Nanobody design against a cupin domain protein from Rhodobacterales

The target was a Rhodobacterales cupin domain protein: MEIKRGAVRNEGPADPEYFTGEVYMSNLSKHEAPGRTGVLSVRFSPGGRTNWHTHPYGQTLVVTDGNGWVQKDGDAKQEIAPGDVVVIPAGVRHWHGATDTSQMTHIAIGERDEIGTAHWEEAVSDADYLG

The starting nanobody, numbered sequentially along its chain, was: QVQLVESGGGLVQAGGSLRLSCAASESLSSFLLAGWFRQAPGPEREFVATIRIRSGKTYYRNSVKGRFTISRDNAKNTVYLQMNNMKPEDTAVYYCAAPNSSIGFSADFFDYWGQGTQVTVSS

Co-folded model of the target and the binder:
Amino acid sequence: MEIKRGAVRNEGPADPEYFTGEVYMSNLSKHEAPGRTGVLSVRFSPGGRTNWHTHPYGQTLVVTDGNGWVQKDGDAKQEIAPGDVVVIPAGVRHWHGATDTSQMTHIAIGERDEIGTAHWEEAVSDADYLG
Amino acid sequence: QVQLVESGGGLVQAGGSLRLSCAASESLSSFLLAGWFRQAPGPEREFVATIRIRSGKTYYRNSVKGRFTISRDNAKNTVYLQMNNMKPEDTAVYYCAAPNSSIGFSADFFDYWGQGTQVTVSS
């Protein structure tokens, strides 16, 4: 059993291959086989966001601080706030991030396939992000 | 098993320079990326720099941008960290690392680590 103390949590930049803007993350937990659950904390600066992507087994986001946006492909962008839980079904193409005026932090929970927890697509343009 | 071995650490005066090397036991082309981390007294290994092996694209911690340069030599299976205009706050054990897969550059995403090399910057 391991306790990862919140006061000493490692944080580093998100890989800019998959994220736009200033984005930072911590790897909170990764269960080894036969488990496949991963849990991240992700902190977005204003304007920060993921690329478009899907999750083979879905994703749950728990917003812990700030204000963010989420958008399912084909739908209008929606705002999310602390305490909100976003449930993204498997195969649903989406992105999420901070608003243009606020930082946002969320917990992300997902399950790995042979590639990972996400299948990454293209960056979200400023026009799409703001639209 | 992949082995990473750092060298080049030591004592330097503030404003001085050091070059760290990280020799890999396997071809660098087998890695997506490699990085440097550092640990001052305390529990946290902090991100310093990464390089994508194929493209050569680099990313830096903001506090070292313009002072540090990460590079690689695929023929020598070696990753370098050139550290210029060093400051006392750069004092730490420096680690070379590589991930199996990567979404971010916190230490918890990296699977292969060297033993570390001490860098001390005196004022």

All structures and effects on binding were computed, and none was tested by experiment.

The first design carried the binder replacements L33M, I103E and A107K. Predicted binding with them worsened sharply. In the binder's CDR3, Ile103 had rested against target Tyr18, Met25 and Trp120, with a main-chain hydrogen bond to target Asp15. A charged glutamate probably suited this hydrophobic patch poorly, but the variant could not be placed reliably, and the starting nanobody remained the working design.

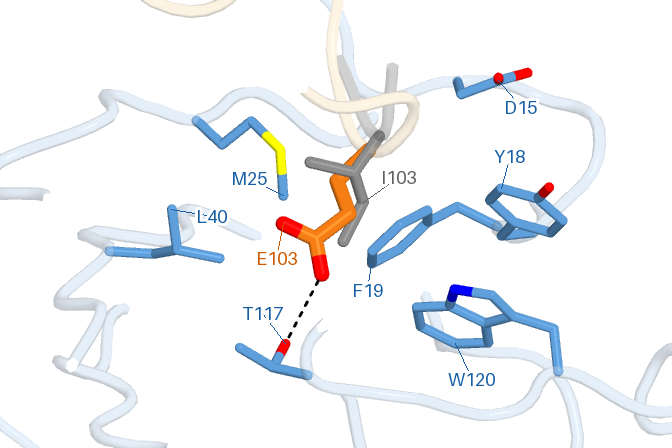
I103E near target Tyr18, Met25 and Trp120, with the old side chain gray, the new one orange and target residues blue. The close-ups each come from a single predicted structure, whose polar contacts are dashed; the discussion ignores those that don't recur across predictions.

In the presence of Y59T, F105D, D108L and F109Y, modeled binding appeared greatly diminished. Binder Tyr59 had leaned on target Pro16, and Phe105 on target Pro13, Asp15 and Pro16. Binder Asp108 and Phe109 had both met target Asn27. The new arrangement was uncertain, but aromatic rings pack well against proline, and an aspartate at 105 may also have repelled target Asp15.

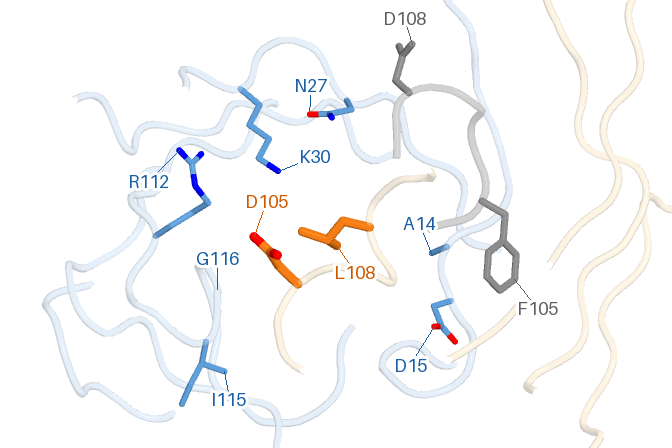
F105D and D108L, overlaid on the earlier pose near target Asp15 and Asn27.

After Y59G, I103Y and D108R, expected binding was far worse than that of the working design. No dependable pose emerged. Glycine removed the ring that had covered target Pro16, while tyrosine may have been too bulky for the space beside target Met25 and Trp120.

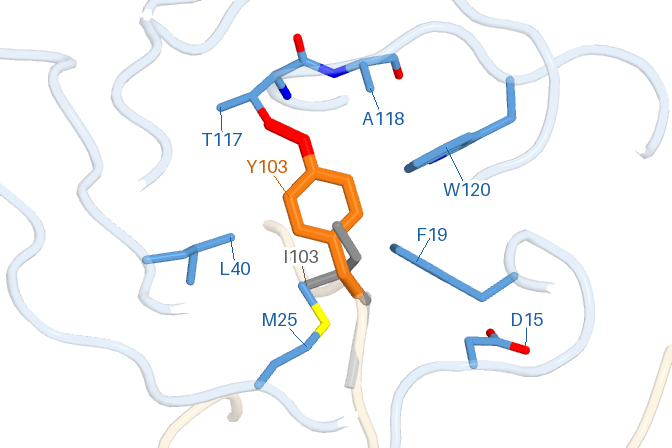
I103Y among target Phe19, Met25, Leu40 and Trp120.

The next design combined R52L, I103L, G104N and F109Y, and the binding prediction moved steeply downward. Binder Arg52, in CDR2, had formed salt bridges with target Asp15 and Glu17, which leucine cannot make. Binder Gly104 had grazed target Pro13 through Asp15, perhaps leaving little room for a side chain. Without a trustworthy structure, both explanations remained tentative.

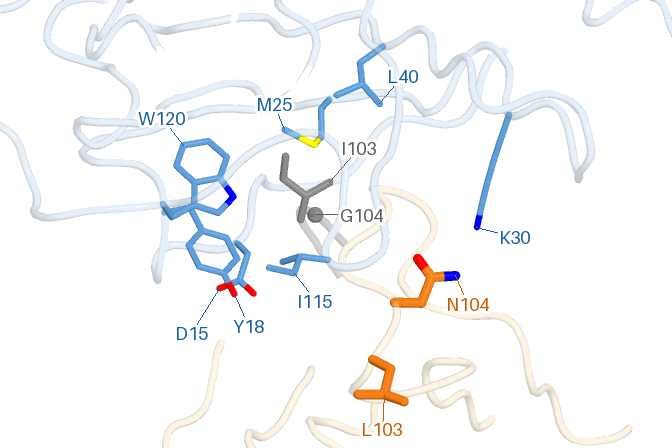
I103L and G104N, overlaid on the earlier pose near target Asp15, Tyr18 and Met25.

With L33K, Y59L and D108S, computed binding worsened greatly. Binder Leu33 had only brushed target Asp15, while Asp108 had lain against target Asn27 and hydrogen-bonded to it through its own backbone. Altered packing there or at target Pro16 may have mattered, but the new contacts were unresolved, and the starting sequence was again retained.

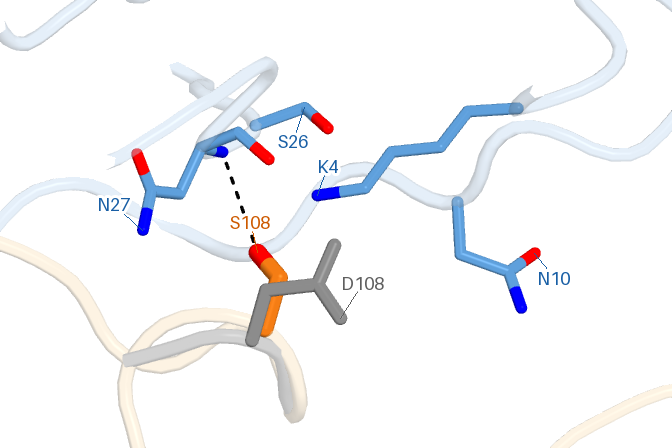
D108S beside target Asn10, Ser26 and Asn27.

In the presence of S101E and S106R, both in CDR3, predicted binding appeared enhanced. Binder Ser101 had lacked a lasting contact, whereas the longer Glu101 reached target Gly116 and hydrogen-bonded to target Thr117. Binder Ser106 had touched target Glu11, whereas Arg106 lay along target Asn10 through Gly12 and hydrogen-bonded to the Asn10 backbone. These polar contacts plausibly outweighed the lost packing between binder Ile103 and target Trp120. This became the working design.

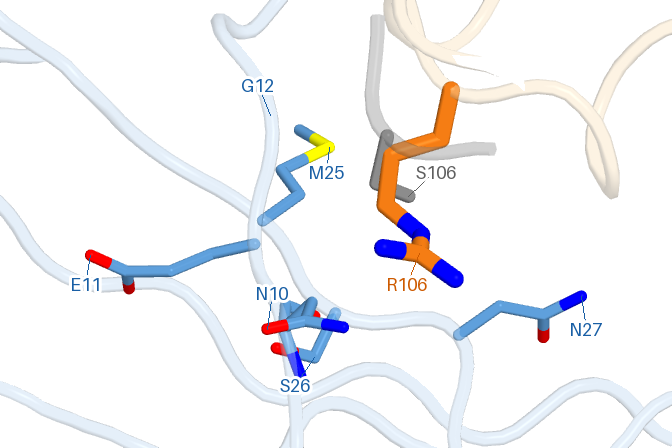
S106R alongside target Asn10, Glu11 and Gly12.

After S55T and R106S, modeled binding was on par with that of the working design. Binder position 55 engaged the target with neither residue, and Ser106 returned to target Glu11, giving up the arginine's wider contacts. This suggested that Glu101 accounted for more of the preceding gain, although it too lost some contacts here. Neither replacement was kept.

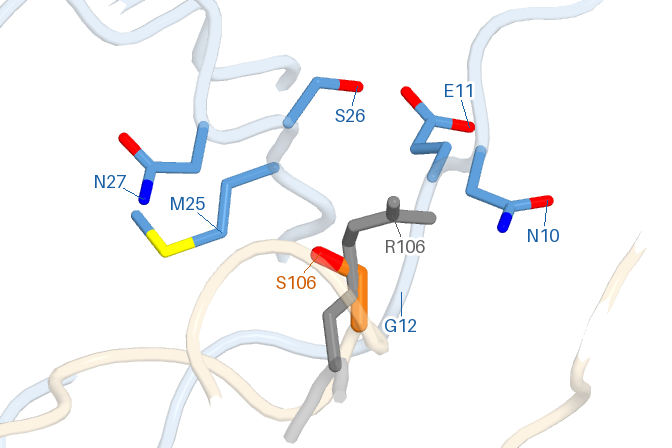
R106S beside target Asn10, Glu11 and Gly12.

For S102H, F105Y, R106V and F109M, the direction of predicted binding was sharply downward. Binder His102 kept a hydrogen bond to target Asp15, and Tyr105 added one but no longer covered target Pro16. Binder Val106 lacked the arginine's bond to target Asn10, and Met109 fell short of target Leu40. The added hydrogen bond apparently could not offset these losses, though no single replacement could be blamed.

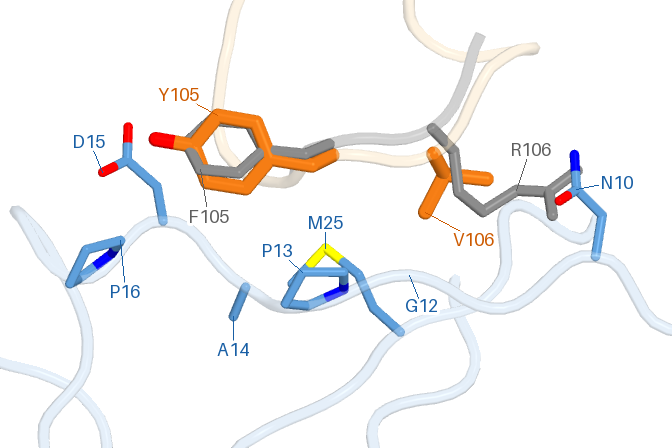
F105Y and R106V near target Asn10, Pro13, Asp15 and Pro16.

Expected binding with R52Y and I103R worsened severely. Binder Tyr52 still touched target Asp15 and Glu17, but offered a neutral hydrogen bond to Asp15 in place of the salt bridges. Binder Arg103 kept its main-chain bond while its side chain shifted from target Met25 to Leu40. Removing a positive charge from an acidic site and adding one to a hydrophobic site were both plausible costs.

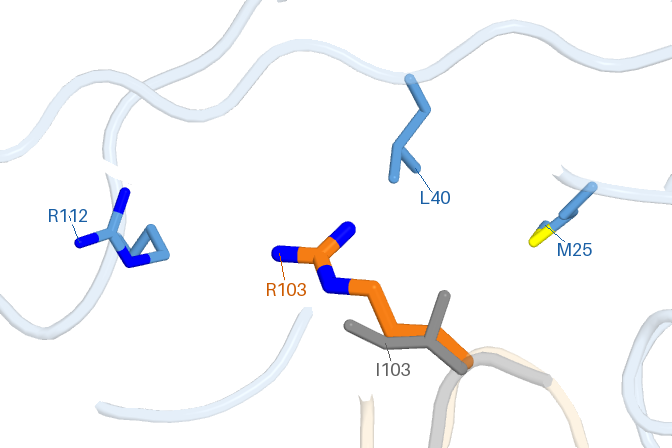
I103R near target Met25, Leu40 and Arg112.

With I53W, P99V, R106S and D108T present, computed binding appeared enhanced. Binder Asp108 had by now merely rested on target Asn27, whereas Thr108 hydrogen-bonded with it and also touched target Asn10. Binder Ser106 preserved the bond to the Asn10 backbone, and Ile103 regained target Tyr18 and Trp120, although Arg52 lost its bridge to target Glu17. Binder positions 53 and 99 had no persistent contact before or after, so any contribution was probably through loop shape. All four replacements entered the working design.

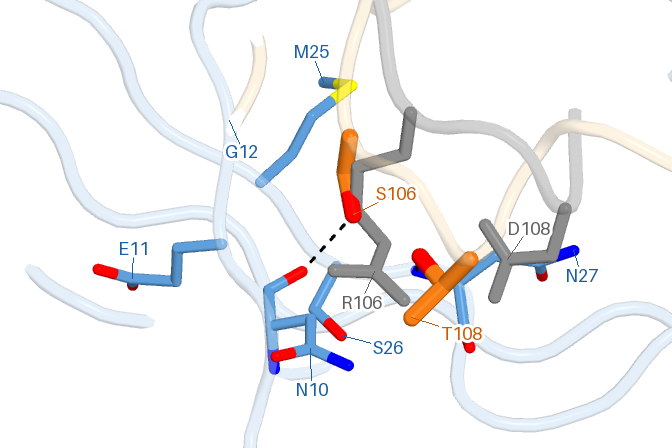
R106S and D108T near target Asn10, Glu11 and Asn27.

After L32E, L33F and F109Q, predicted binding was better than that of the working design. In the binder's CDR1, where neither leucine had held a contact, Glu32 approached the like charge of target Asp15 and Phe33 just brushed that residue. Binder Gln109 stayed against target Met25 and Asn27 but gave up Ser26 and Leu40. These contacts did not explain the gain. The three replacements were carried forward.

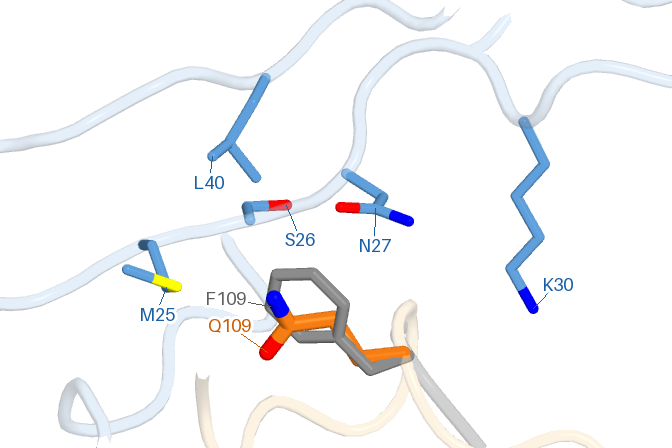
F109Q beside target Met25, Asn27 and Leu40.

Y59F, E101R, F105L and A107K together sent the binding estimate far downward. In the working design, binder Glu101 now formed a salt bridge with target Arg112, so reversing its charge probably brought repulsion. Leucine at 105 also removed the flat ring lying against target Pro13 and Pro16. The variant had no reliable placement in which to check either idea.

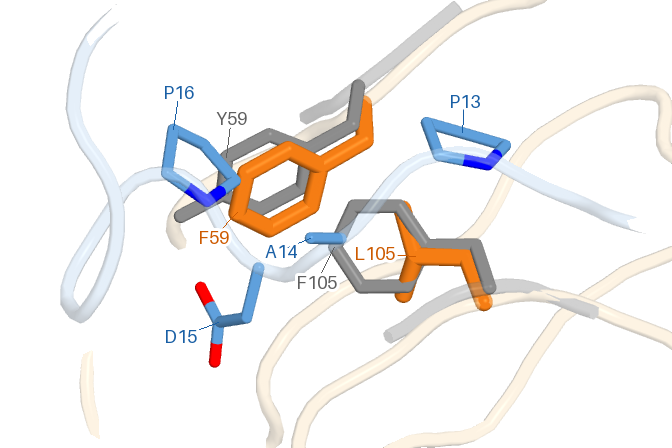
F105L and Y59F near target Pro13 and Pro16.

Modeled binding with R52H, S106G and F110I worsened greatly. Binder Arg52 had again been bridging target Asp15 and Glu17, a role that the shorter, mostly neutral histidine was unlikely to fill. Binder Ser106 had bonded to target Asn10, and Phe110 had lightly touched target Lys30. Where the new side chains sat remained unclear.

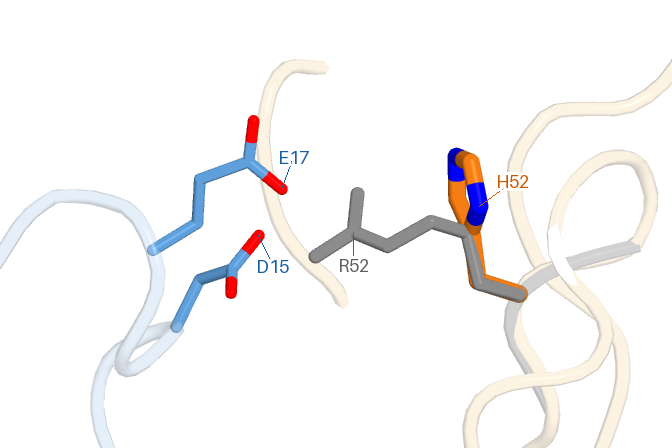
R52H, overlaid on the earlier pose beside target Asp15 and Glu17.

In the presence of F33L, R52F, I103L and S106T, expected binding appeared much diminished. No convincing complex was obtained. Phenylalanine could not replace the charge of binder Arg52, and the different branching of leucine may have spoiled the fit of position 103 against target Tyr18, Phe19, Met25 and Trp120. Since I103L had only appeared alongside a loss of Arg52, its own effect was unknown.

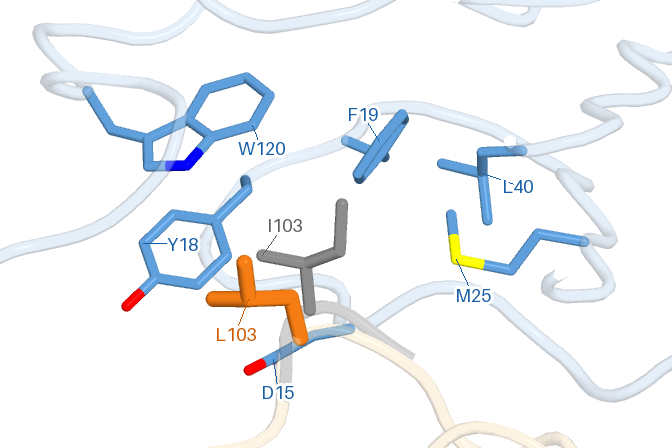
I103L, overlaid on the earlier pose among target Tyr18, Phe19, Met25 and Trp120.

After E101D, G104A and D111E, computed binding was far worse than that of the working design. Binder Glu101 and Asp111 had paired with target Arg112 and Lys30, respectively. The replacements preserved charge but changed reach, and alanine added a methyl group where the binder's loop ran close to the target. Either could have disturbed a close fit, though the resulting pose was too uncertain to tell.

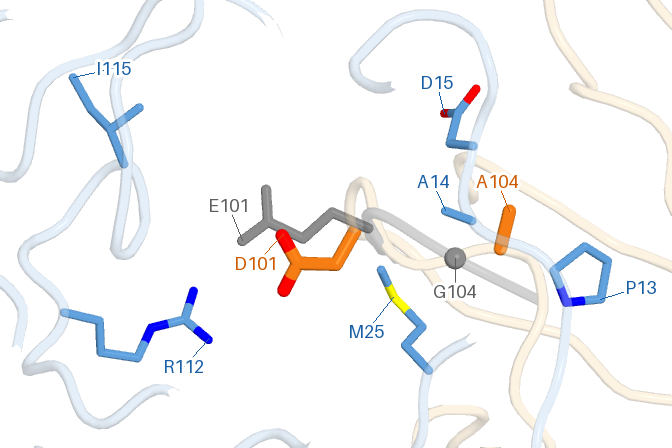
E101D and G104A, overlaid on the earlier pose near target Pro13, Asp15 and Arg112.

The best design overall carried L32E, L33F, I53W, P99V, S101E, D108T and F109Q, and was predicted to bind far better than the starting nanobody, with a confidently modeled interface.

Its sequence was: QVQLVESGGGLVQAGGSLRLSCAASESLSSFEFAGWFRQAPGPEREFVATIRWRSGKTYYRNSVKGRFTISRDNAKNTVYLQMNNMKPEDTAVYYCAAVNESIGFSATQFDYWGQGTQVTVSS

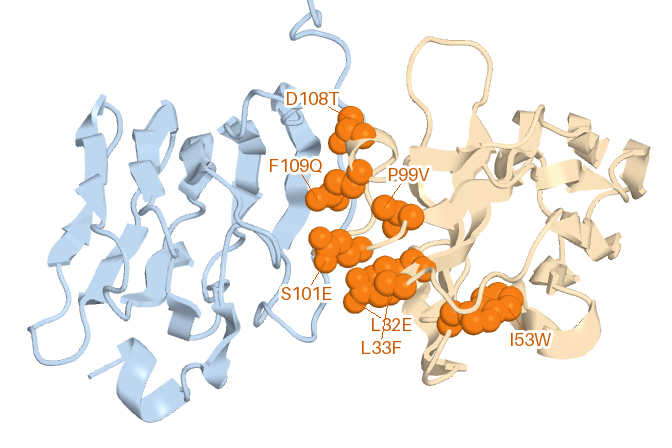
The final complex, with the target pale blue, the binder pale orange and side chains that differ from the start as orange spheres.

The predictions favored a binder whose CDR3 paired its backbone with target Pro13 and Asp15, placing a branched hydrophobic Ile103 against target Tyr18, Phe19, Met25 and Trp120, followed by a small Gly104. Aromatic binder residues Phe47, Tyr59 and Phe105 covered the target's prolines at 13 and 16. Complementary charges surrounded this center, with binder Arg52 facing target Asp15 and Glu17, binder Glu101 facing target Arg112, and binder Asp111 facing target Lys30. Polar binder residues Ser106, Thr108 and Gln109 suited the region around target Asn10 and Asn27, and position 106 also accepted arginine.

The predictions disfavored designs that removed Arg52, put charge or bulk at 103, enlarged Gly104, replaced Tyr59 or Phe105, or reversed or shortened Glu101. Each of these changes came with others, so they were patterns to avoid, with their individual costs unknown.